Client: How does a binder grip a site made largely of loops, where glycine-rich backbone lies between charged and hydrophobic side chains? My target is an acylphosphatase from Rhodospirillales.

Target sequence: MKATHLIITGRVQGVGFRDWLAGEAHRLGLAGWVRNIGHDQVEALIAGETSAVEECLRTCRRGPPLASVKSITDANAQPPAEAGFHKLASRPHA

Starting minibinder, 66 residues: DDDDELLAAAAERRAMYRKGLRVLLRLIRRLERNGGSGREVRKLRAYYRAVLRSYEEDEAEEEEQQ

Structure prediction before any mutation:
């Protein structure tokens, strides 16, 4: 069991990243959430079996075809409060 | 302020969606003409639909907030 918080930076908005990641999470049996931050970041929490979390992280480094992932900051996190994988509202940079 | 940043980000996203959808359609058509595998075409079409859903959702959110 592992939960990982991700900040994905690059050309990652306007490319269907959130819906693409939700599909990957569903296929891998992961819970969590995803949202846009500002104009150039996607924030996510992915939680589940350690191997599935690690595969999802590898997949995120590649991204969907139109994305250009510049960097990912990942850190251990608390599991999500809710089951399932959800898209959350966009938020501005802090 | 926060609303201004979100509006600017939304405008950038809309331009990206439109360009991306055109690029994806060209790729799908090229793959189909060149005898690409059915699996590759299905994956690319599924991604096209994901981009389209995201675009439509952003349009709906923006209208609702106005």
């Amino acid at each position: 069991m592992k939960a990982t918080h991700l900040i994905i930076t690059g050309r990652v908005q306007g490319v269907g990243f959130r819906d693409w990641l939700a599909g990957e999470a569903h296929r891998l049996g992961l819970a969590g959430w995803v949202r846009n931050i500002g104009h150039d970041q996607v924030e996510a929490l992915i939680a589940g079996e350690t191997s599935a979390v690690e595969e999802c992280l590898r997949t995120c480094r590649r991204g969907p075809p139109l994305a250009s992932v510049k960097s990912i900051t990942d850190a251990n996190a608390q599991p999500p409060a809710e089951a399932g994988f959800h898209k959350l509202a966009s938020r501005p940079h802090a | 302020d926060d609303d201004d940043e979100l509006l600017a980000a939304a405008a950038e996203r809309r331009a990206m969606y439109r360009k991306g959808l055109r690029v994806l359609l060209r790729l799908i058509r090229r793959l189909e003409r060149n005898g690409g595998s059915g699996r590759e075409v299905r994956k690319l079409r599924a991604y096209y639909r994901a981009v389209l859903r995201s675009y439509e959702e952003d349009e709906a959110e923006e209208e609702e907030q106005q």

Consultant: It has to repay the cost of removing water from polar groups while covering the nonpolar ones. This binder approaches with two helices. All structures and outcomes here come from a model, so they are plausible predictions that no measurement has verified. Each variant is compared with the baseline, the best design so far.

Client: Does Y47F sacrifice predicted binding strength?

Consultant: Yes, a great deal. On helix 2, Y47 hydrogen-bonds to the backbone of target V15 and L66 and rests against V15, P64, P65 and L66. With phenylalanine, the binder has no reliable placement, suggesting that the hydroxyl anchors it.

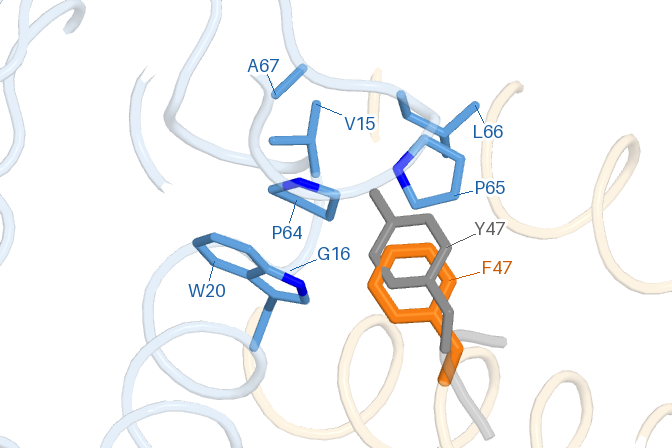
Y47F near target V15, P64, P65 and L66, with the old side chain gray, the new one orange and target residues blue. These views use one predicted model apiece and draw its polar contacts as dashes; a bond that most other predictions lack is treated as absent in the text.

Client: Does M16Q give better predicted affinity than the baseline?

Consultant: No, about equal. On helix 1, glutamine lies against target R11 and G14 just as methionine does. M16 stays.

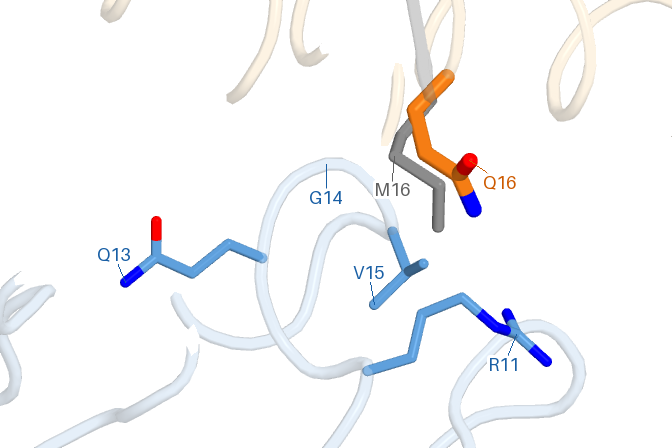
M16Q beside target R11 and G14.

Client: Up, down, or flat: modelled binding after Y47W?

Consultant: Sharply down, with no convincing complex. Tryptophan can donate a hydrogen bond, but its larger ring probably cannot present it to the backbone that tyrosine reaches.

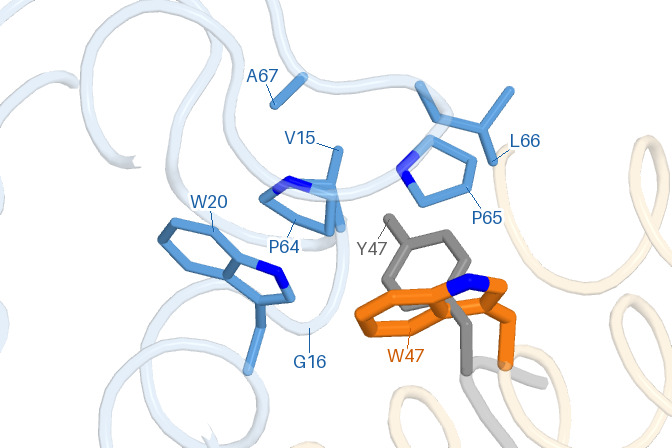
Y47W with target V15, W20 and P64 to L66.

Client: Is Y17Q expected to sacrifice strength?

Consultant: No, strength is preserved, though the binder shifts. This helix 1 position loses its backbone hydrogen bond and packing with target G14, and binder D2 and E5 leave target P92. New contacts may compensate: binder Y47, V51 and S54 reach target W20, L66 and G16, respectively. Y17 stays.

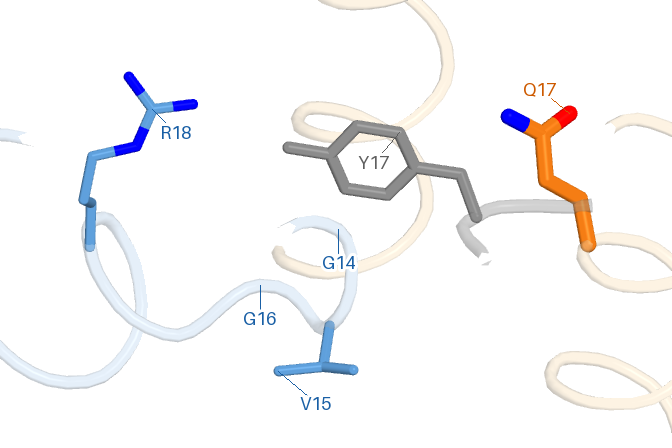
Y17Q near target G14, V15, G16 and R18.

Client: Does M16W improve on the baseline's computed affinity?

Consultant: No, affinity is poorer. Tryptophan keeps target R11 but loses G14, and the binder's N-terminal end slips off target P92. The bulky ring may fit this loop less well than a flexible chain.

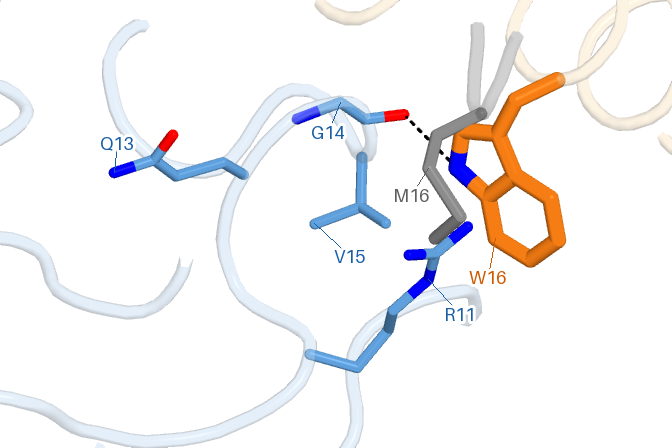
M16W beside target R11, Q13 and G14.

Client: Up, down, or flat: predicted binding after Y47L?

Consultant: Far down, with no dependable docking. Leucine cannot make tyrosine's hydrogen bonds. Alongside phenylalanine and tryptophan, it suggests that hydrophobicity alone is insufficient here.

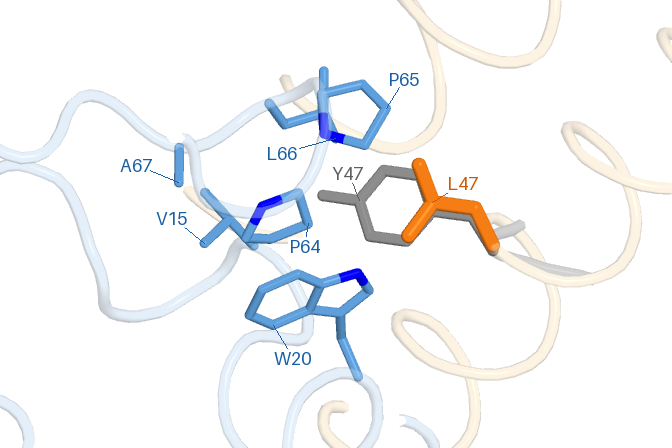
Y47L laid onto the baseline's pose, near target V15, P64, P65 and L66.

Client: Does R13H cost binding strength in the model?

Consultant: Yes, strength drops. From helix 1, R13 hydrogen-bonds to target Q13 and lies against Q13 and G14. Histidine leaves the binder's position uncertain, perhaps because it lacks arginine's reach.

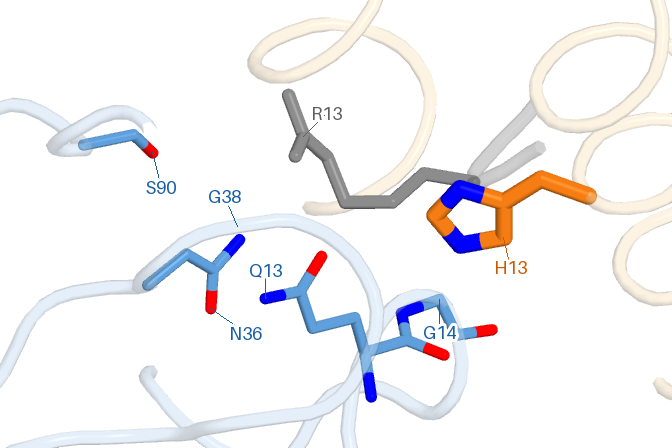
R13H with target Q13, G14 and N36.

Client: Does L6H give better predicted affinity than the baseline?

Consultant: No, about equal. Early in helix 1, L6 touches target S90, R91 and P92, whereas histidine finds no lasting contact. Binder Y47 picks up target W20, which may offset that. L6 stays.

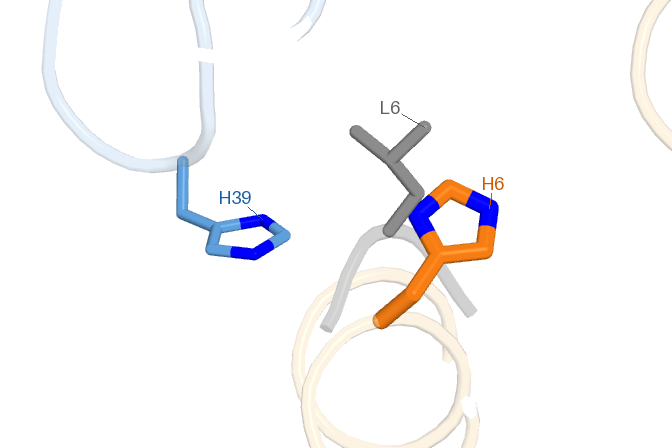
L6H near target H39, with the old binder laid onto the new pose.

Client: Up, down, or flat: computed binding after L24F?

Consultant: Steeply down. L24, on helix 1, meets target L66, and phenylalanine yields no trustworthy arrangement. That leucine pairing probably leaves little room for a rigid ring.

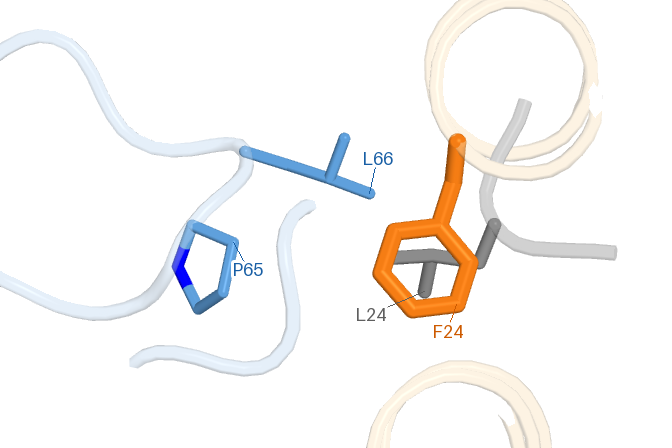
L24F beside target P65 and L66.

Client: Does G20N sacrifice predicted strength?

Consultant: No, strength improves. Glycine on helix 1 only grazes target L66. Asparagine settles against it and hydrogen-bonds to the backbone of target G14, so a short amide seems well suited to this exposed loop. Binder A9 also gains target G38, while R13 loses target G14. G20N joins the baseline.

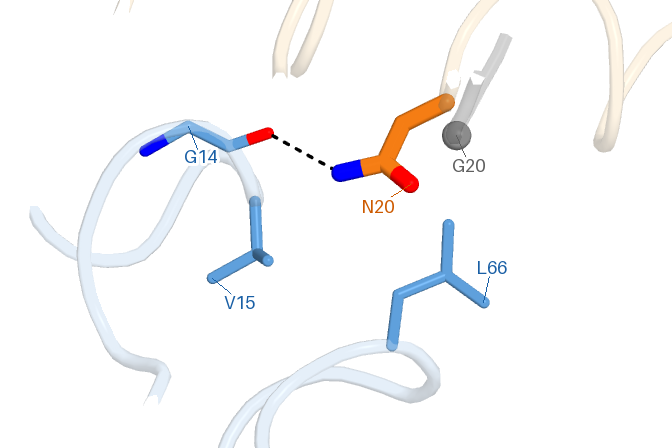
G20N with target G14, V15 and L66.

Client: Does Y17G give better modelled affinity than this new baseline?

Consultant: No, much poorer. Y17 covers target G14, and with glycine no clear binding mode emerges. Since glutamine is tolerated in the starting design, glycine's tendency to loosen helices may matter more than the missing ring.

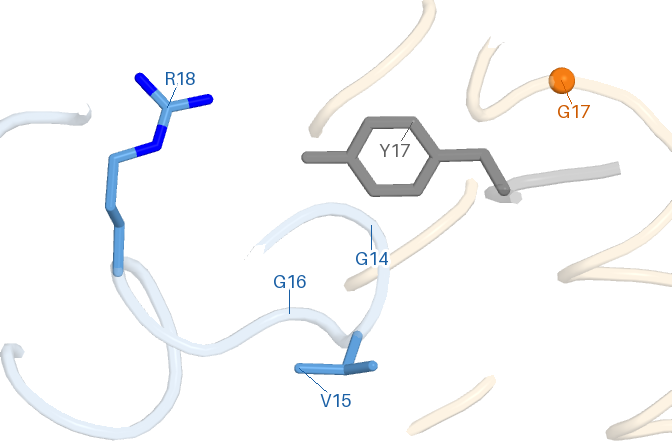
Y17G laid onto the baseline's pose, near target G14 and R18.

Client: Up, down, or flat: expected binding after A50I?

Consultant: Up. Alanine on helix 2 hardly reaches target D19, while isoleucine fits against G16, D19 and W20. The added burial apparently outweighs losses elsewhere, including binder D58's salt bridge to target R18. A50I is carried forward.

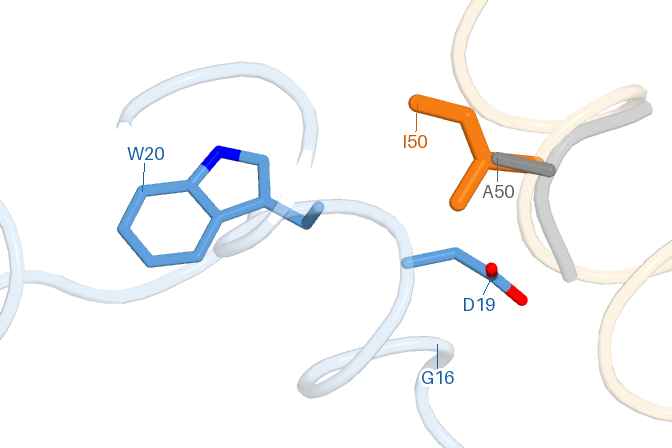
A50I beside target G16, D19 and W20.

Client: Does A9L sacrifice computed strength?

Consultant: No, it is preserved. On helix 1, leucine extends alanine's contact with target H39 to G38 and P92, but binder E5 loses its hydrogen bond to the target's H93 backbone. These may cancel, and A9 stays.

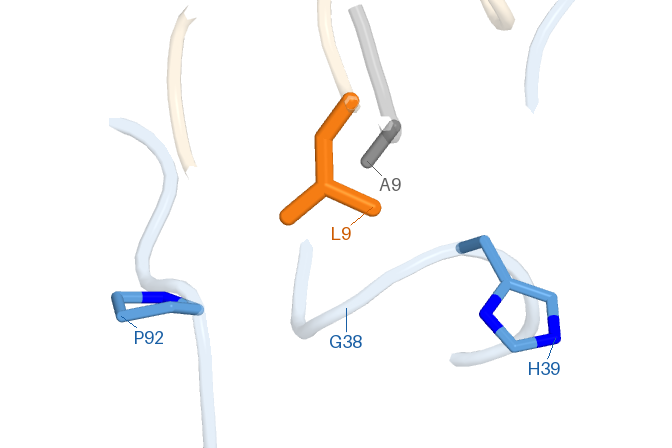
A9L with target G38, H39 and P92.

Client: Does L6E beat the baseline's predicted affinity?

Consultant: No, affinity is poorer. Glutamate merely brushes target S90 and P92, where leucine sits snugly, and binder E5 loosens from target P92 and H93. Given the earlier tolerance of histidine, extra charge in this acidic stretch of the binder may be the trouble.

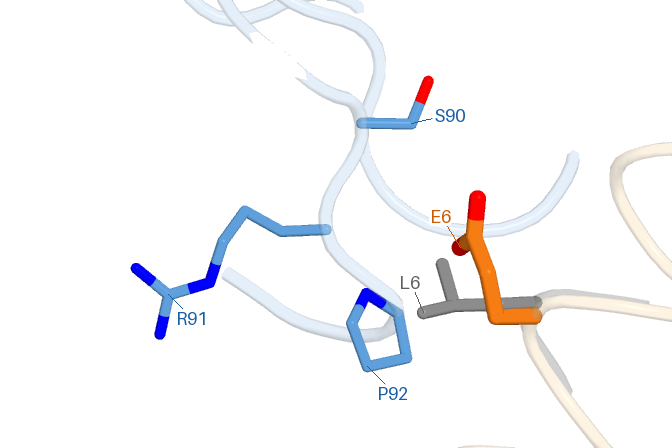
L6E near target S90, R91 and P92.

Client: Up, down, or flat: modelled binding after M16Q on this baseline?

Consultant: Flat. Glutamine keeps target G14 but loses R11, a contact that seems to matter little. M16 stays.

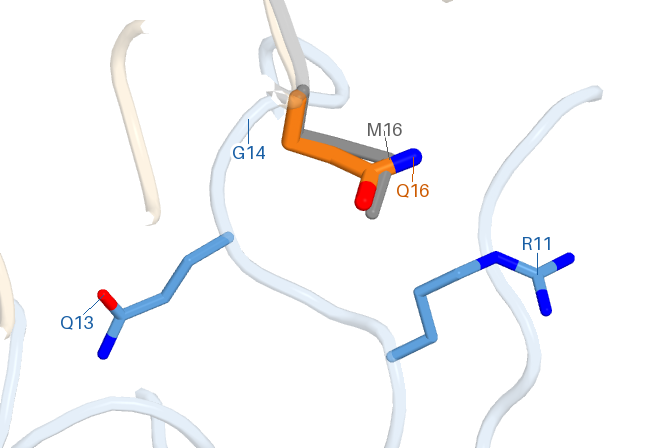
M16Q with target R11, Q13 and G14.

Client: Does S54D sacrifice predicted strength?

Consultant: No, strength improves. Serine on helix 2 hydrogen-bonds to target D19. Aspartate nestles against target G16, R18 and D19, forms a salt bridge with R18 and hydrogen-bonds to D19's backbone, while its own backbone bonds to R18. Binder D58 also regains its bridge to R18. A target helix begins here, and its free backbone NH groups and arginine plausibly welcome a carboxylate despite the acidic D19. S54D joins the baseline.

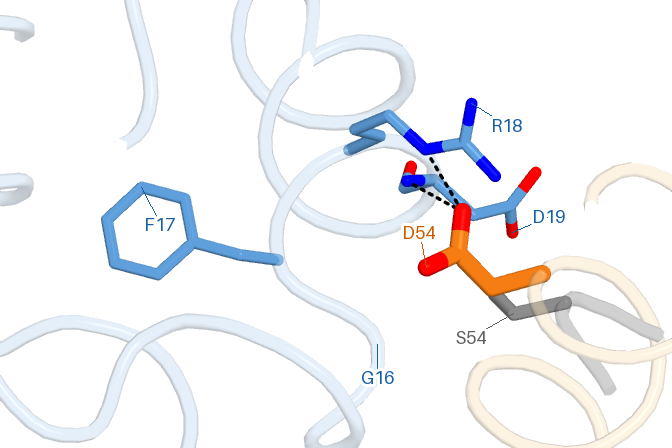
S54D beside target G16, F17, R18 and D19.

Client: Does A9H give better computed affinity than that baseline?

Consultant: No, about equal. Histidine touches target G38 as well as H39, but binder E12 loses its hydrogen bond to H39, and E5 its hold on target P92 and the H93 backbone. A9 stays.

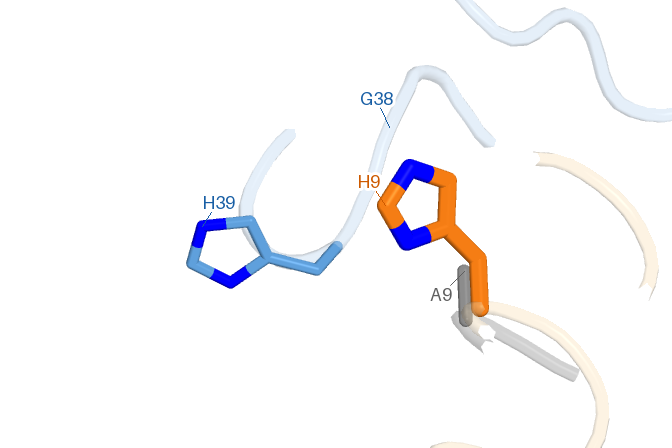
A9H near target G38 and H39.

Client: Up, down, or flat: predicted binding after M16Q, now alongside binder D54?

Consultant: Flat. Either side chain touches only target G14, which apparently accepts polar and nonpolar alike. The baseline is unchanged.

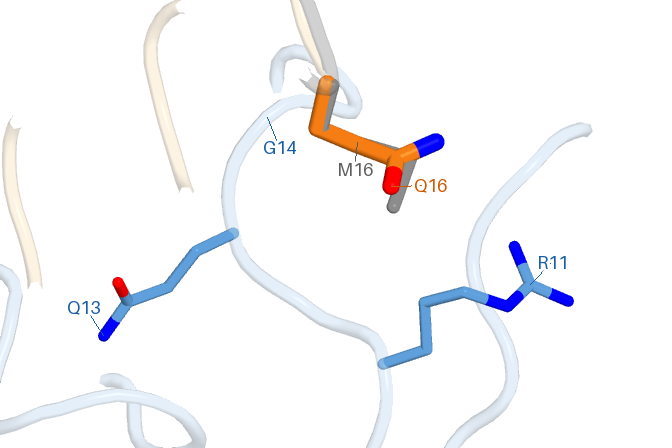
M16Q near target R11, Q13 and G14.

Client: Does A9Q sacrifice modelled strength?

Consultant: Yes, strength falls. Glutamine adds target G38 to H39, while binder E5 loses target P92 and the H93 backbone, and L6 loses target S90. Histidine makes a similar trade without penalty, so the contacts do not fully explain this.

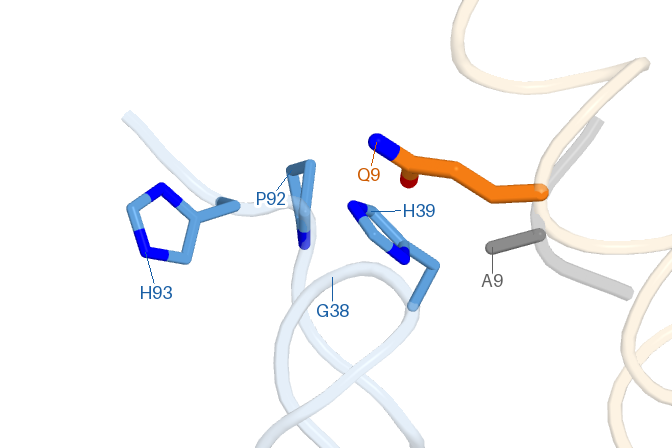
A9Q with target G38, H39, P92 and H93.

Client: Which design comes out best overall?

Consultant: G20N/A50I/S54D, which is predicted to bind far better than the start, with a confidently modelled interface.

Final sequence: DDDDELLAAAAERRAMYRKNLRVLLRLIRRLERNGGSGREVRKLRAYYRIVLRDYEEDEAEEEEQQ

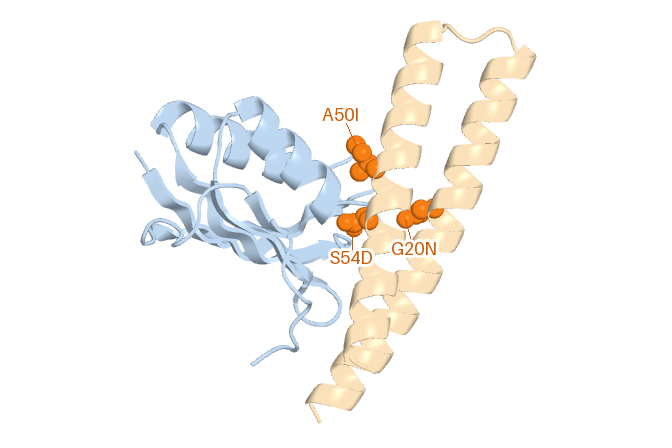
The final complex, with the target pale blue, the binder pale orange and the G20N/A50I/S54D side chains as orange spheres.

Client: So what does this target want from a binder?

Consultant: The predictions favor polar groups that meet its exposed backbone, with close packing around them. On the binder, that means tyrosine at 47 for the backbone of target V15 and L66, asparagine at 20 for that of G14, and aspartate at 54 for target R18 and the D19 backbone. They also favor isoleucine at 50 against target W20, leucine at 24 against L66, and arginine at 13 reaching Q13.

Binder positions 6, 9, 16 and 17 accept some substitutions, though without predicted gain. The predictions argue against replacing Y47, and against phenylalanine at 24, tryptophan at 16, histidine at 13, glycine at 17, glutamate at 6 and glutamine at 9.